Student: The target is bacterial isopentenyl-diphosphate delta-isomerase: MAENILTVDEQDRETGYMEKIEVHKKGILHRAFSVMIFNDNGEVLIQKRAKRKYHSPGLWTNSCCSHQREGETLTEAVARRIQEELGITCDCKEEFRFKYRVEFDNGLIEHEIDHVFIGHYNGNVFPNEDEVEEIRWVPLDKLHKEMREHPEDFTYWFKILMKQPEMELIVQHISEGKACK

The starting minibinder is: GYERFLRAFQAEFARQLRAGAGGATSLRERLAELKQTIRDFEELIEAMQRVIMAAKREGASAAMIKRLETLYVRVLKQLRAYFKEKGEVQQRLQ

Folding the sequences together gives this model.
Amino acid sequence: MAENILTVDEQDRETGYMEKIEVHKKGILHRAFSVMIFNDNGEVLIQKRAKRKYHSPGLWTNSCCSHQREGETLTEAVARRIQEELGITCDCKEEFRFKYRVEFDNGLIEHEIDHVFIGHYNGNVFPNEDEVEEIRWVPLDKLHKEMREHPEDFTYWFKILMKQPEMELIVQHISEGKACK
Amino acid sequence: GYERFLRAFQAEFARQLRAGAGGATSLRERLAELKQTIRDFEELIEAMQRVIMAAKREGASAAMIKRLETLYVRVLKQLRAYFKEKGEVQQRLQ
């Protein structure tokens, strides 16, 4: 479905909106978000993208990632997509942001300021079959091993996210908390 | 115990469905209705989520947990439909 998403400048100031596919064809800088949801066992919730998704179908990715639409706040977009994709409510807090640009073989360009949110949740997940093929709660050491051994099974942006210094510190803190239990 | 919560959630769901059916005569009016309806459904979903998690911790029967989760999924499907409709209305207003 065509939708307008928020475009931004290098300082994350709002500059307008543009149709989602056009944004990615032209490589226009826009706002995005990524959510990483952890449980009390130090596991992260990951999802396998449905095969019908236009971008990176069938690949494993972080808990939720999407774009801010025209007419909503970033916090509203996060809550909406978590409910739409995962069927849960989860109090998520923005911890950092980063910019990246990559051109894919199909000619699409991701050029994003990605706002990263951390959430905690221990209940059942109710994935939307239209968008999510499967979910997993994965221990962080197993996730690192799987990404190292089978990087082709994961979205490009999830691999970039996991390499961000801020994300590495968060992962280390969660792993240390688990060990101290 | 939890039968009372189930009945209350069923009644609230029915009430919110009636409110969300609305009588709006314009796209902008419908958008305002959808924003409020979505907020109300989000509150209902959050309340149900808390009760289901409490029921599991307290060892409620599997049958009761299943009934609560079945209703939760019905409410969730309606909330997802409202998100879709809101997106469509917003796009038409642009």

Tutor: Every structure and effect here comes from a model that predicts the complex and rates its interface, not from measurement.

Student: The binder's Phe83 rests against target Arg80, Gln83 and Glu84. What does Phe83 to Tyr do?

Tutor: It is predicted to impair binding. The ring keeps those neighbours, but binder Glu42 loses contact with target Gln83. The added hydroxyl may be awkward to accommodate.

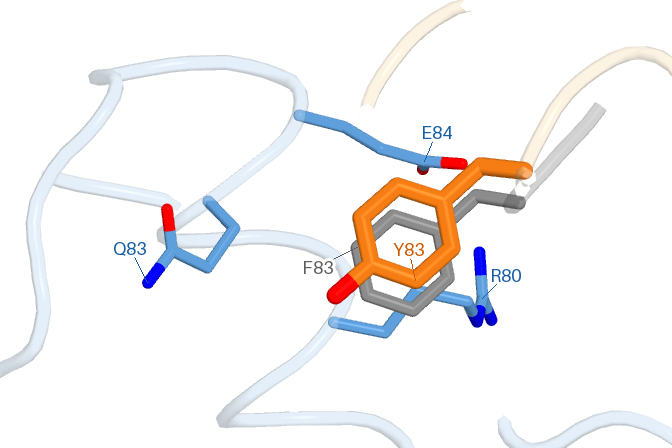
Phe83 to Tyr, with the old side chain gray, the new one orange, and target Arg80, Gln83 and Glu84 blue. The close-ups each come from a single predicted structure, whose polar contacts are dashed; a bond that most other predictions lack is treated as absent in the text.

Student: And Glu46 to Tyr? The glutamate grazes target Thr89.

Tutor: That brings a large predicted loss. Tyrosine makes fuller contact with Thr89, so the contacts don't explain it.

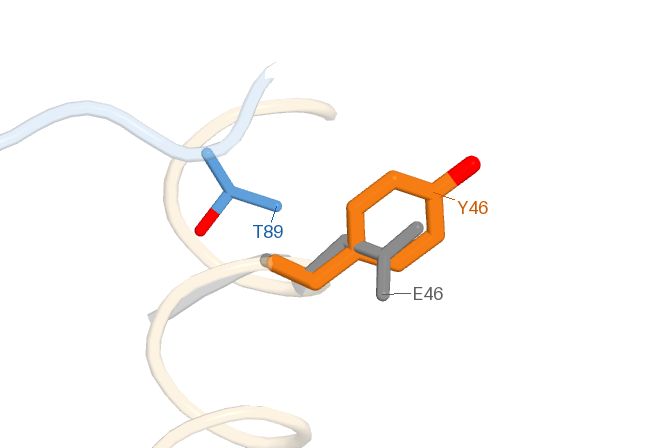
Glu46 to Tyr beside target Thr89.

Student: What about Lys56 to Leu with Leu76 to Tyr? The lysine hydrogen-bonds to target Asn124, and Leu76 lies against target Gly87.

Tutor: Predicted affinity is far lower, and the binder cannot be placed reliably. A lost hydrogen bond or crowding at the glycine could be responsible.

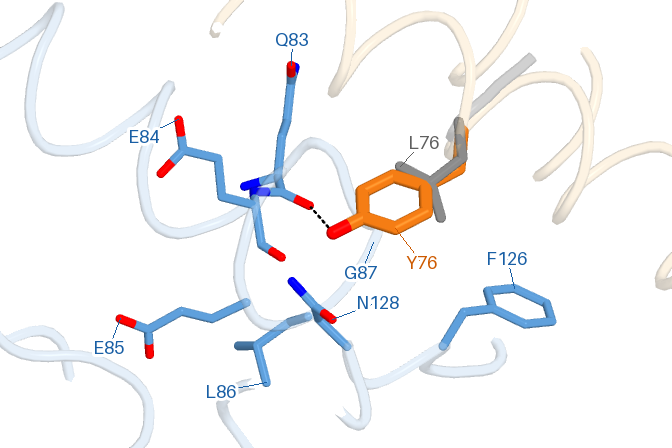
Leu76 to Tyr near target Glu84, Gly87 and Phe126.

Student: Binder Glu69 hydrogen-bonds to target Asn124 and touches target Phe126. How does Glu69 to Gln fare?

Tutor: It is expected to reduce affinity sharply, leaving no dependable arrangement to inspect. Glutamine is similar in size, which suggests that the charged carboxylate matters.

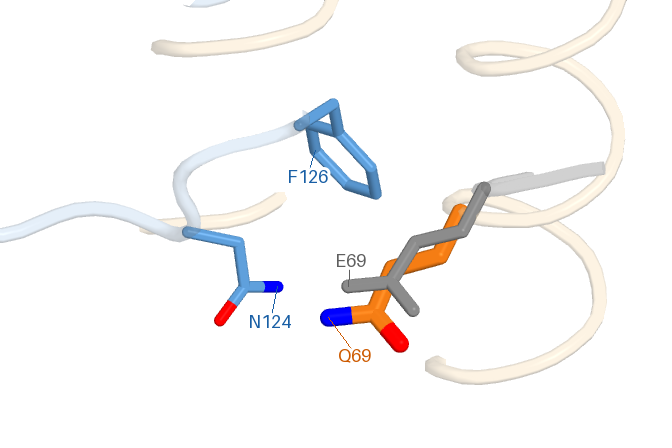
Glu69 to Gln with target Asn124 and Phe126.

Student: And Glu42 to Gln, on helix 2, where the glutamate leans on target Gln83?

Tutor: This is predicted to improve binding and becomes the running best. Gln42 adds a hydrogen bond to target Gln83, although binder Phe83 stops touching that residue. An amide can donate as well as accept hydrogen bonds, which probably suits this partner.

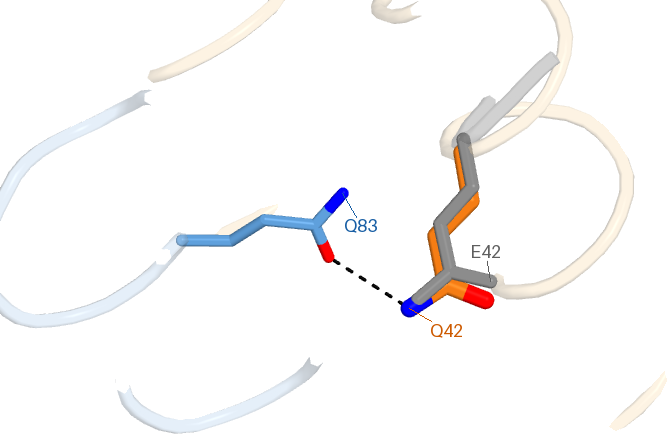
Glu42 to Gln beside target Gln83.

Student: From there, what about Gln42 to Arg with Phe83 to Asn? Gln42 has that bond, and the ring covers target Arg80 and Glu84.

Tutor: The predicted loss is large. Arg42 only skims the target, Asn83 finds no lasting partner, and contacts with target Tyr121, Asn124 and Phe126 thin out. Either edit might unsettle the wider interface.

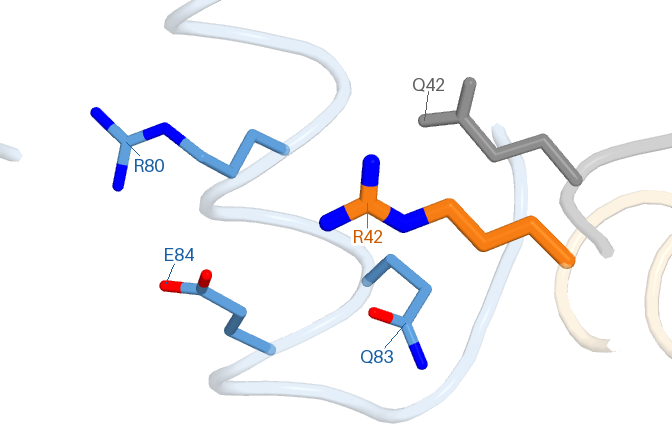
Gln42 to Arg near target Arg80, Gln83 and Glu84.

Student: Another candidate pairs Met53 to Trp with Lys84 to His. The methionine brushes target Tyr121, Asn122 and Gly123, while the lysine has no regular target partner.

Tutor: Together they are predicted to be neutral, so neither is kept. Trp53 settles against Asn122 and Gly123, and His84 stays unengaged. Extra bulk against this loop seems to add little.

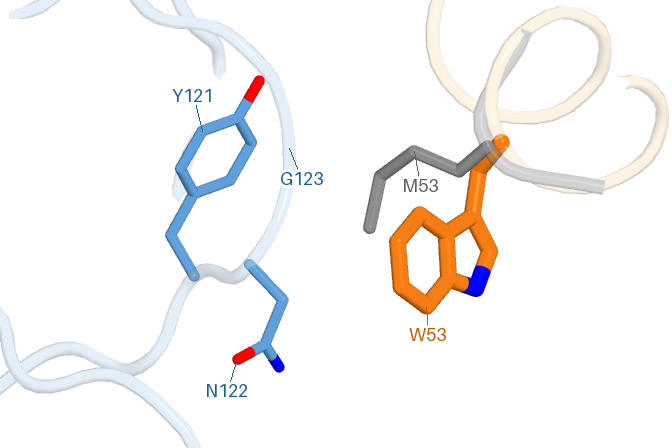
Met53 to Trp beside target Tyr121, Asn122 and Gly123.

Student: What of Ile45 to Leu, at the fringe of target Gln83 and Thr89?

Tutor: Predicted affinity is about the same, and isoleucine stays. Leucine makes equally faint contact, so branching probably matters little here.

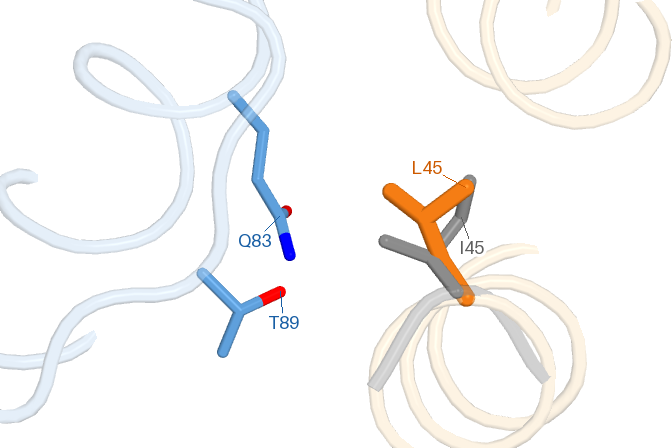
Ile45 to Leu with target Gln83 and Thr89.

Student: And Lys56 to Gln with Phe83 to Trp? The lysine bonds to target Asn124, and the ring meets target Arg80 and Glu84.

Tutor: No real change is predicted, and the running best stands. Gln56 hardly reaches Asn124, while Trp83 keeps both ring contacts. Binder Met53 gains contact with target Tyr121, and binder Gln91 with target Met1. Gains and losses may cancel.

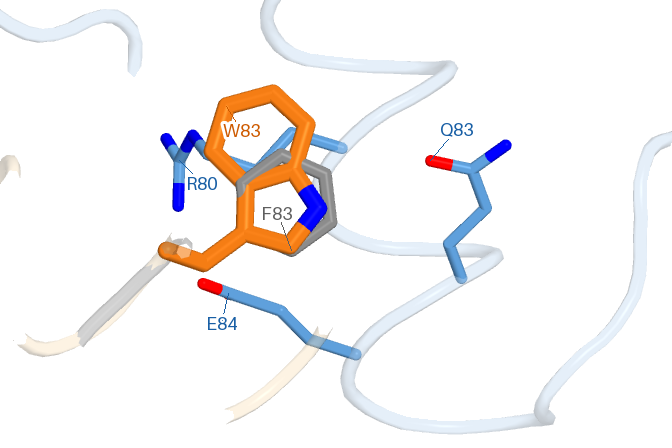
Phe83 to Trp near target Arg80, Gln83 and Glu84.

Student: How about Met53 to Gln, given methionine's light contact with the target's Tyr121 to Gly123 loop?

Tutor: It is predicted to be neutral and is not carried forward. Gln53 stays marginal, binder Lys56 loses its bond to target Asn124, and binder Glu69 leaves target Phe126. Those contacts appear dispensable.

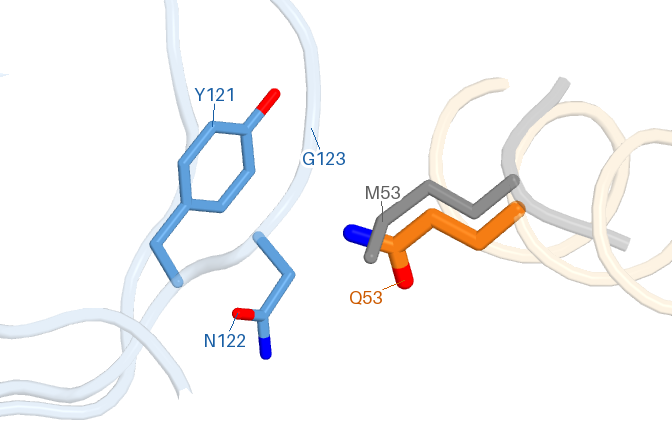
Met53 to Gln beside target Tyr121, Asn122 and Gly123.

Student: Binder Tyr72 hydrogen-bonds to the target's Gly87 backbone and lies against its Phe126, while binder Leu79 touches target Gln83. What about Tyr72 to Arg with Leu79 to Ile?

Tutor: The pair is predicted to be strongly deleterious, and the modelled placement is uncertain. Losing the aromatic contact is a plausible cause, but isoleucine's branching near the helix backbone could contribute.

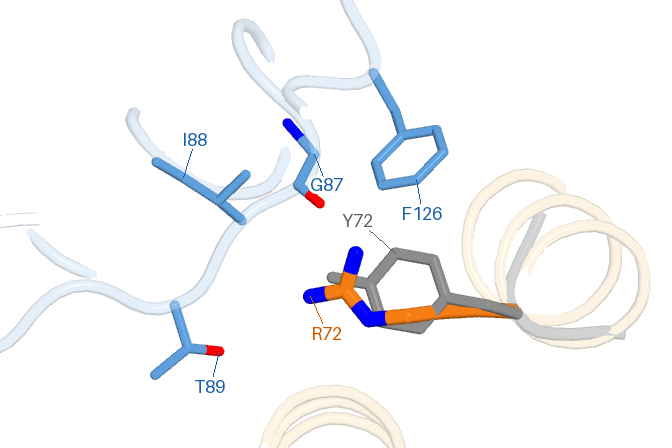
Tyr72 to Arg, overlaid on the earlier design's pose, with target Gly87, Ile88, Thr89 and Phe126.

Student: Near the binder's C-terminus, Gln91 touches target Ala2, and Gln94 hydrogen-bonds to target Asn4. What do Gln91 to Arg and Gln94 to His do?

Tutor: They leave predicted affinity essentially unchanged, so both glutamines stay. Arg91 grazes Ala2, and His94 bonds to and rests on target Glu70. This end seems able to trade partners.

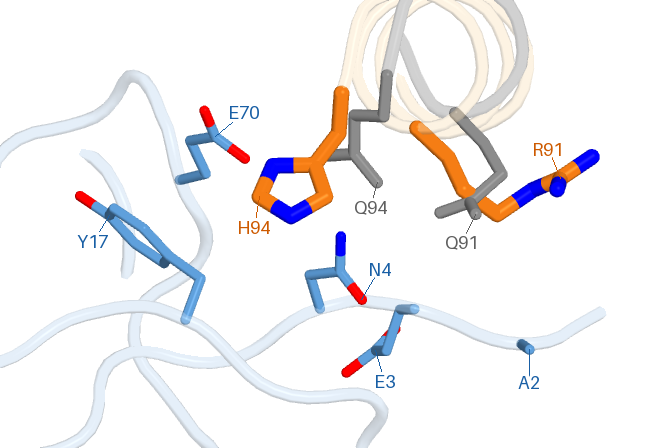
Gln91 to Arg and Gln94 to His near target Ala2, Asn4 and Glu70.

Student: And Arg80 to Lys with Phe83 to Ser? The binder's arginine hydrogen-bonds to the target backbone at Gln83, Glu84 and Phe126, and touches Glu84 and Asn128. The ring sits on the target's own Arg80 and Glu84.

Tutor: This candidate is expected to reduce affinity greatly, and no trustworthy complex emerges. Lysine probably cannot reproduce arginine's spread of hydrogen bonds, and serine lacks the ring's surface, but their effects can't be separated.

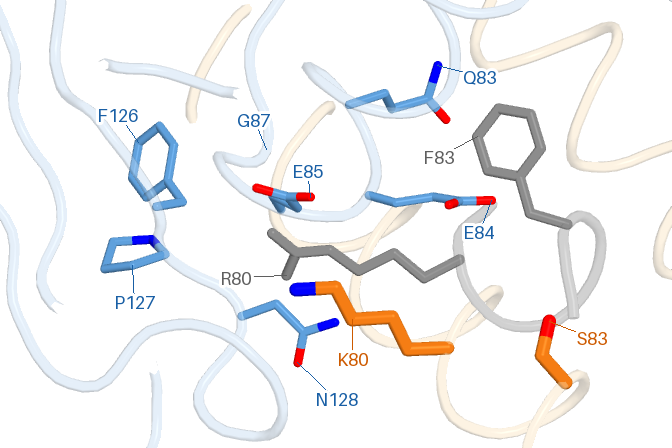
Arg80 to Lys and Phe83 to Ser with target Gln83, Glu84, Phe126 and Asn128.

Student: What about Lys56 to Gln with Lys86 to Gln? Lys56 bonds to target Asn124, while Lys86, on helix 3, has no consistent target contact.

Tutor: That gives a predicted gain, and both edits join the running best. Gln56 only brushes Asn124, but Gln86 and the binder's Phe83 backbone hydrogen-bond to target Arg69, and binder Met53 meets target Tyr121. Removing a positive charge may let Arg69 approach, though neither edit appears alone.

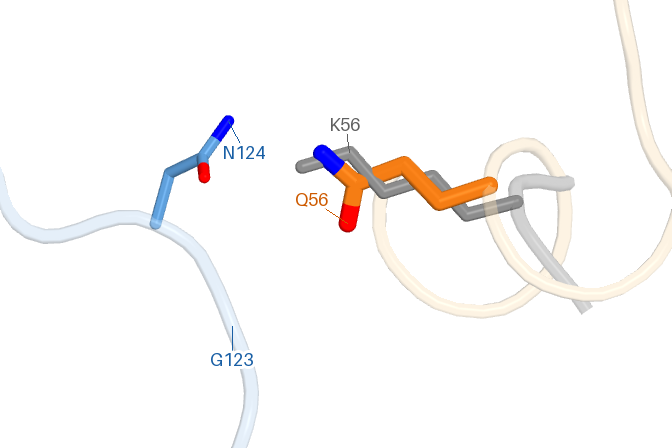
Lys56 to Gln beside target Gly123 and Asn124.

Student: And Phe83 to Gln with Gly87 to Glu? The phenylalanine has that backbone bond and covers target Arg80 and Glu84, while the binder's glycine just reaches target Arg69.

Tutor: Predicted affinity is lower. Binder Gln83 bonds to target Gln83, and Glu87 forms a salt bridge with Arg69 but sits near the target's negative Glu84. Binder Gln42 and Arg80 both lose their bonds to target Gln83. Repulsion, lost bonds and the missing ring may outweigh the additions.

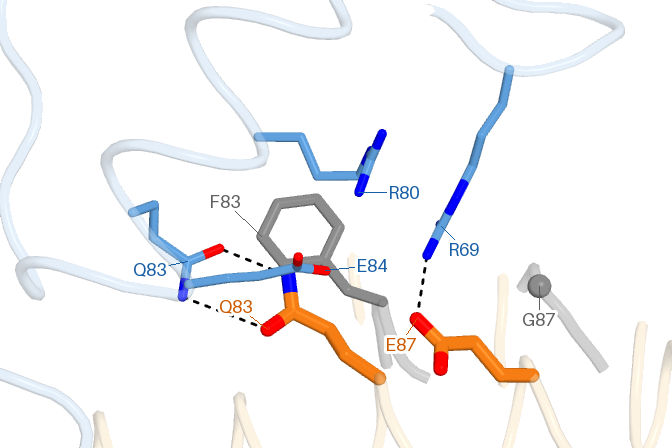
Phe83 to Gln and Gly87 to Glu near target Arg69, Arg80, Gln83 and Glu84.

Student: Binder Gln90 touches target Glu70 and hydrogen-bonds to its backbone. What does Gln90 to Tyr do?

Tutor: It is predicted to be neutral, so glutamine stays. Tyrosine lies against target Glu70 and Gly71, perhaps compensating for the lost bond.

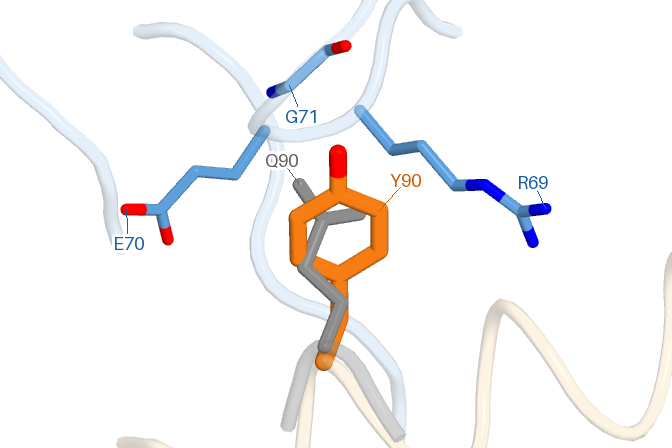
Gln90 to Tyr with target Arg69, Glu70 and Gly71.

Student: Which design is best overall?

Tutor: The one carrying Glu42 to Gln, Lys56 to Gln and Lys86 to Gln, with predicted affinity far above the start: GYERFLRAFQAEFARQLRAGAGGATSLRERLAELKQTIRDFQELIEAMQRVIMAAQREGASAAMIKRLETLYVRVLKQLRAYFKEQGEVQQRLQ

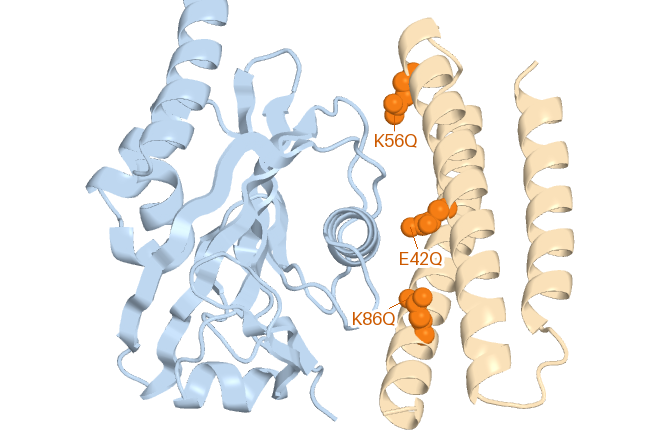
The final complex, with the target pale blue, the binder pale orange and side chains that differ from the start as orange spheres.

Student: So what does this target want from a binder?

Tutor: On binder helix 3, the predictions favor Glu69 bonding to target Asn124, Tyr72 and Val73 against target Phe126, leucines at 76 and 79, and Arg80 bonding to the target backbone. Position 83 seems to suit an aromatic ring without a hydroxyl. Of these positions, only 69 and 83 have evidence from single edits.

They also favor neutral amides at binder positions 42 and, less certainly, 86, facing target Gln83 and Arg69. Binder Gln49 holds the target's Thr89 backbone, while binder positions 45, 53, 90, 91 and 94 tolerate the edits tried.

The predictions argue against tyrosine at binder position 46 or 83 and glutamine at 69. Paired edits also caution against extra bulk at 76, arginine at 42, small polar residues at 83, an acid near target Glu84, and replacing the binder's Tyr72 or Arg80.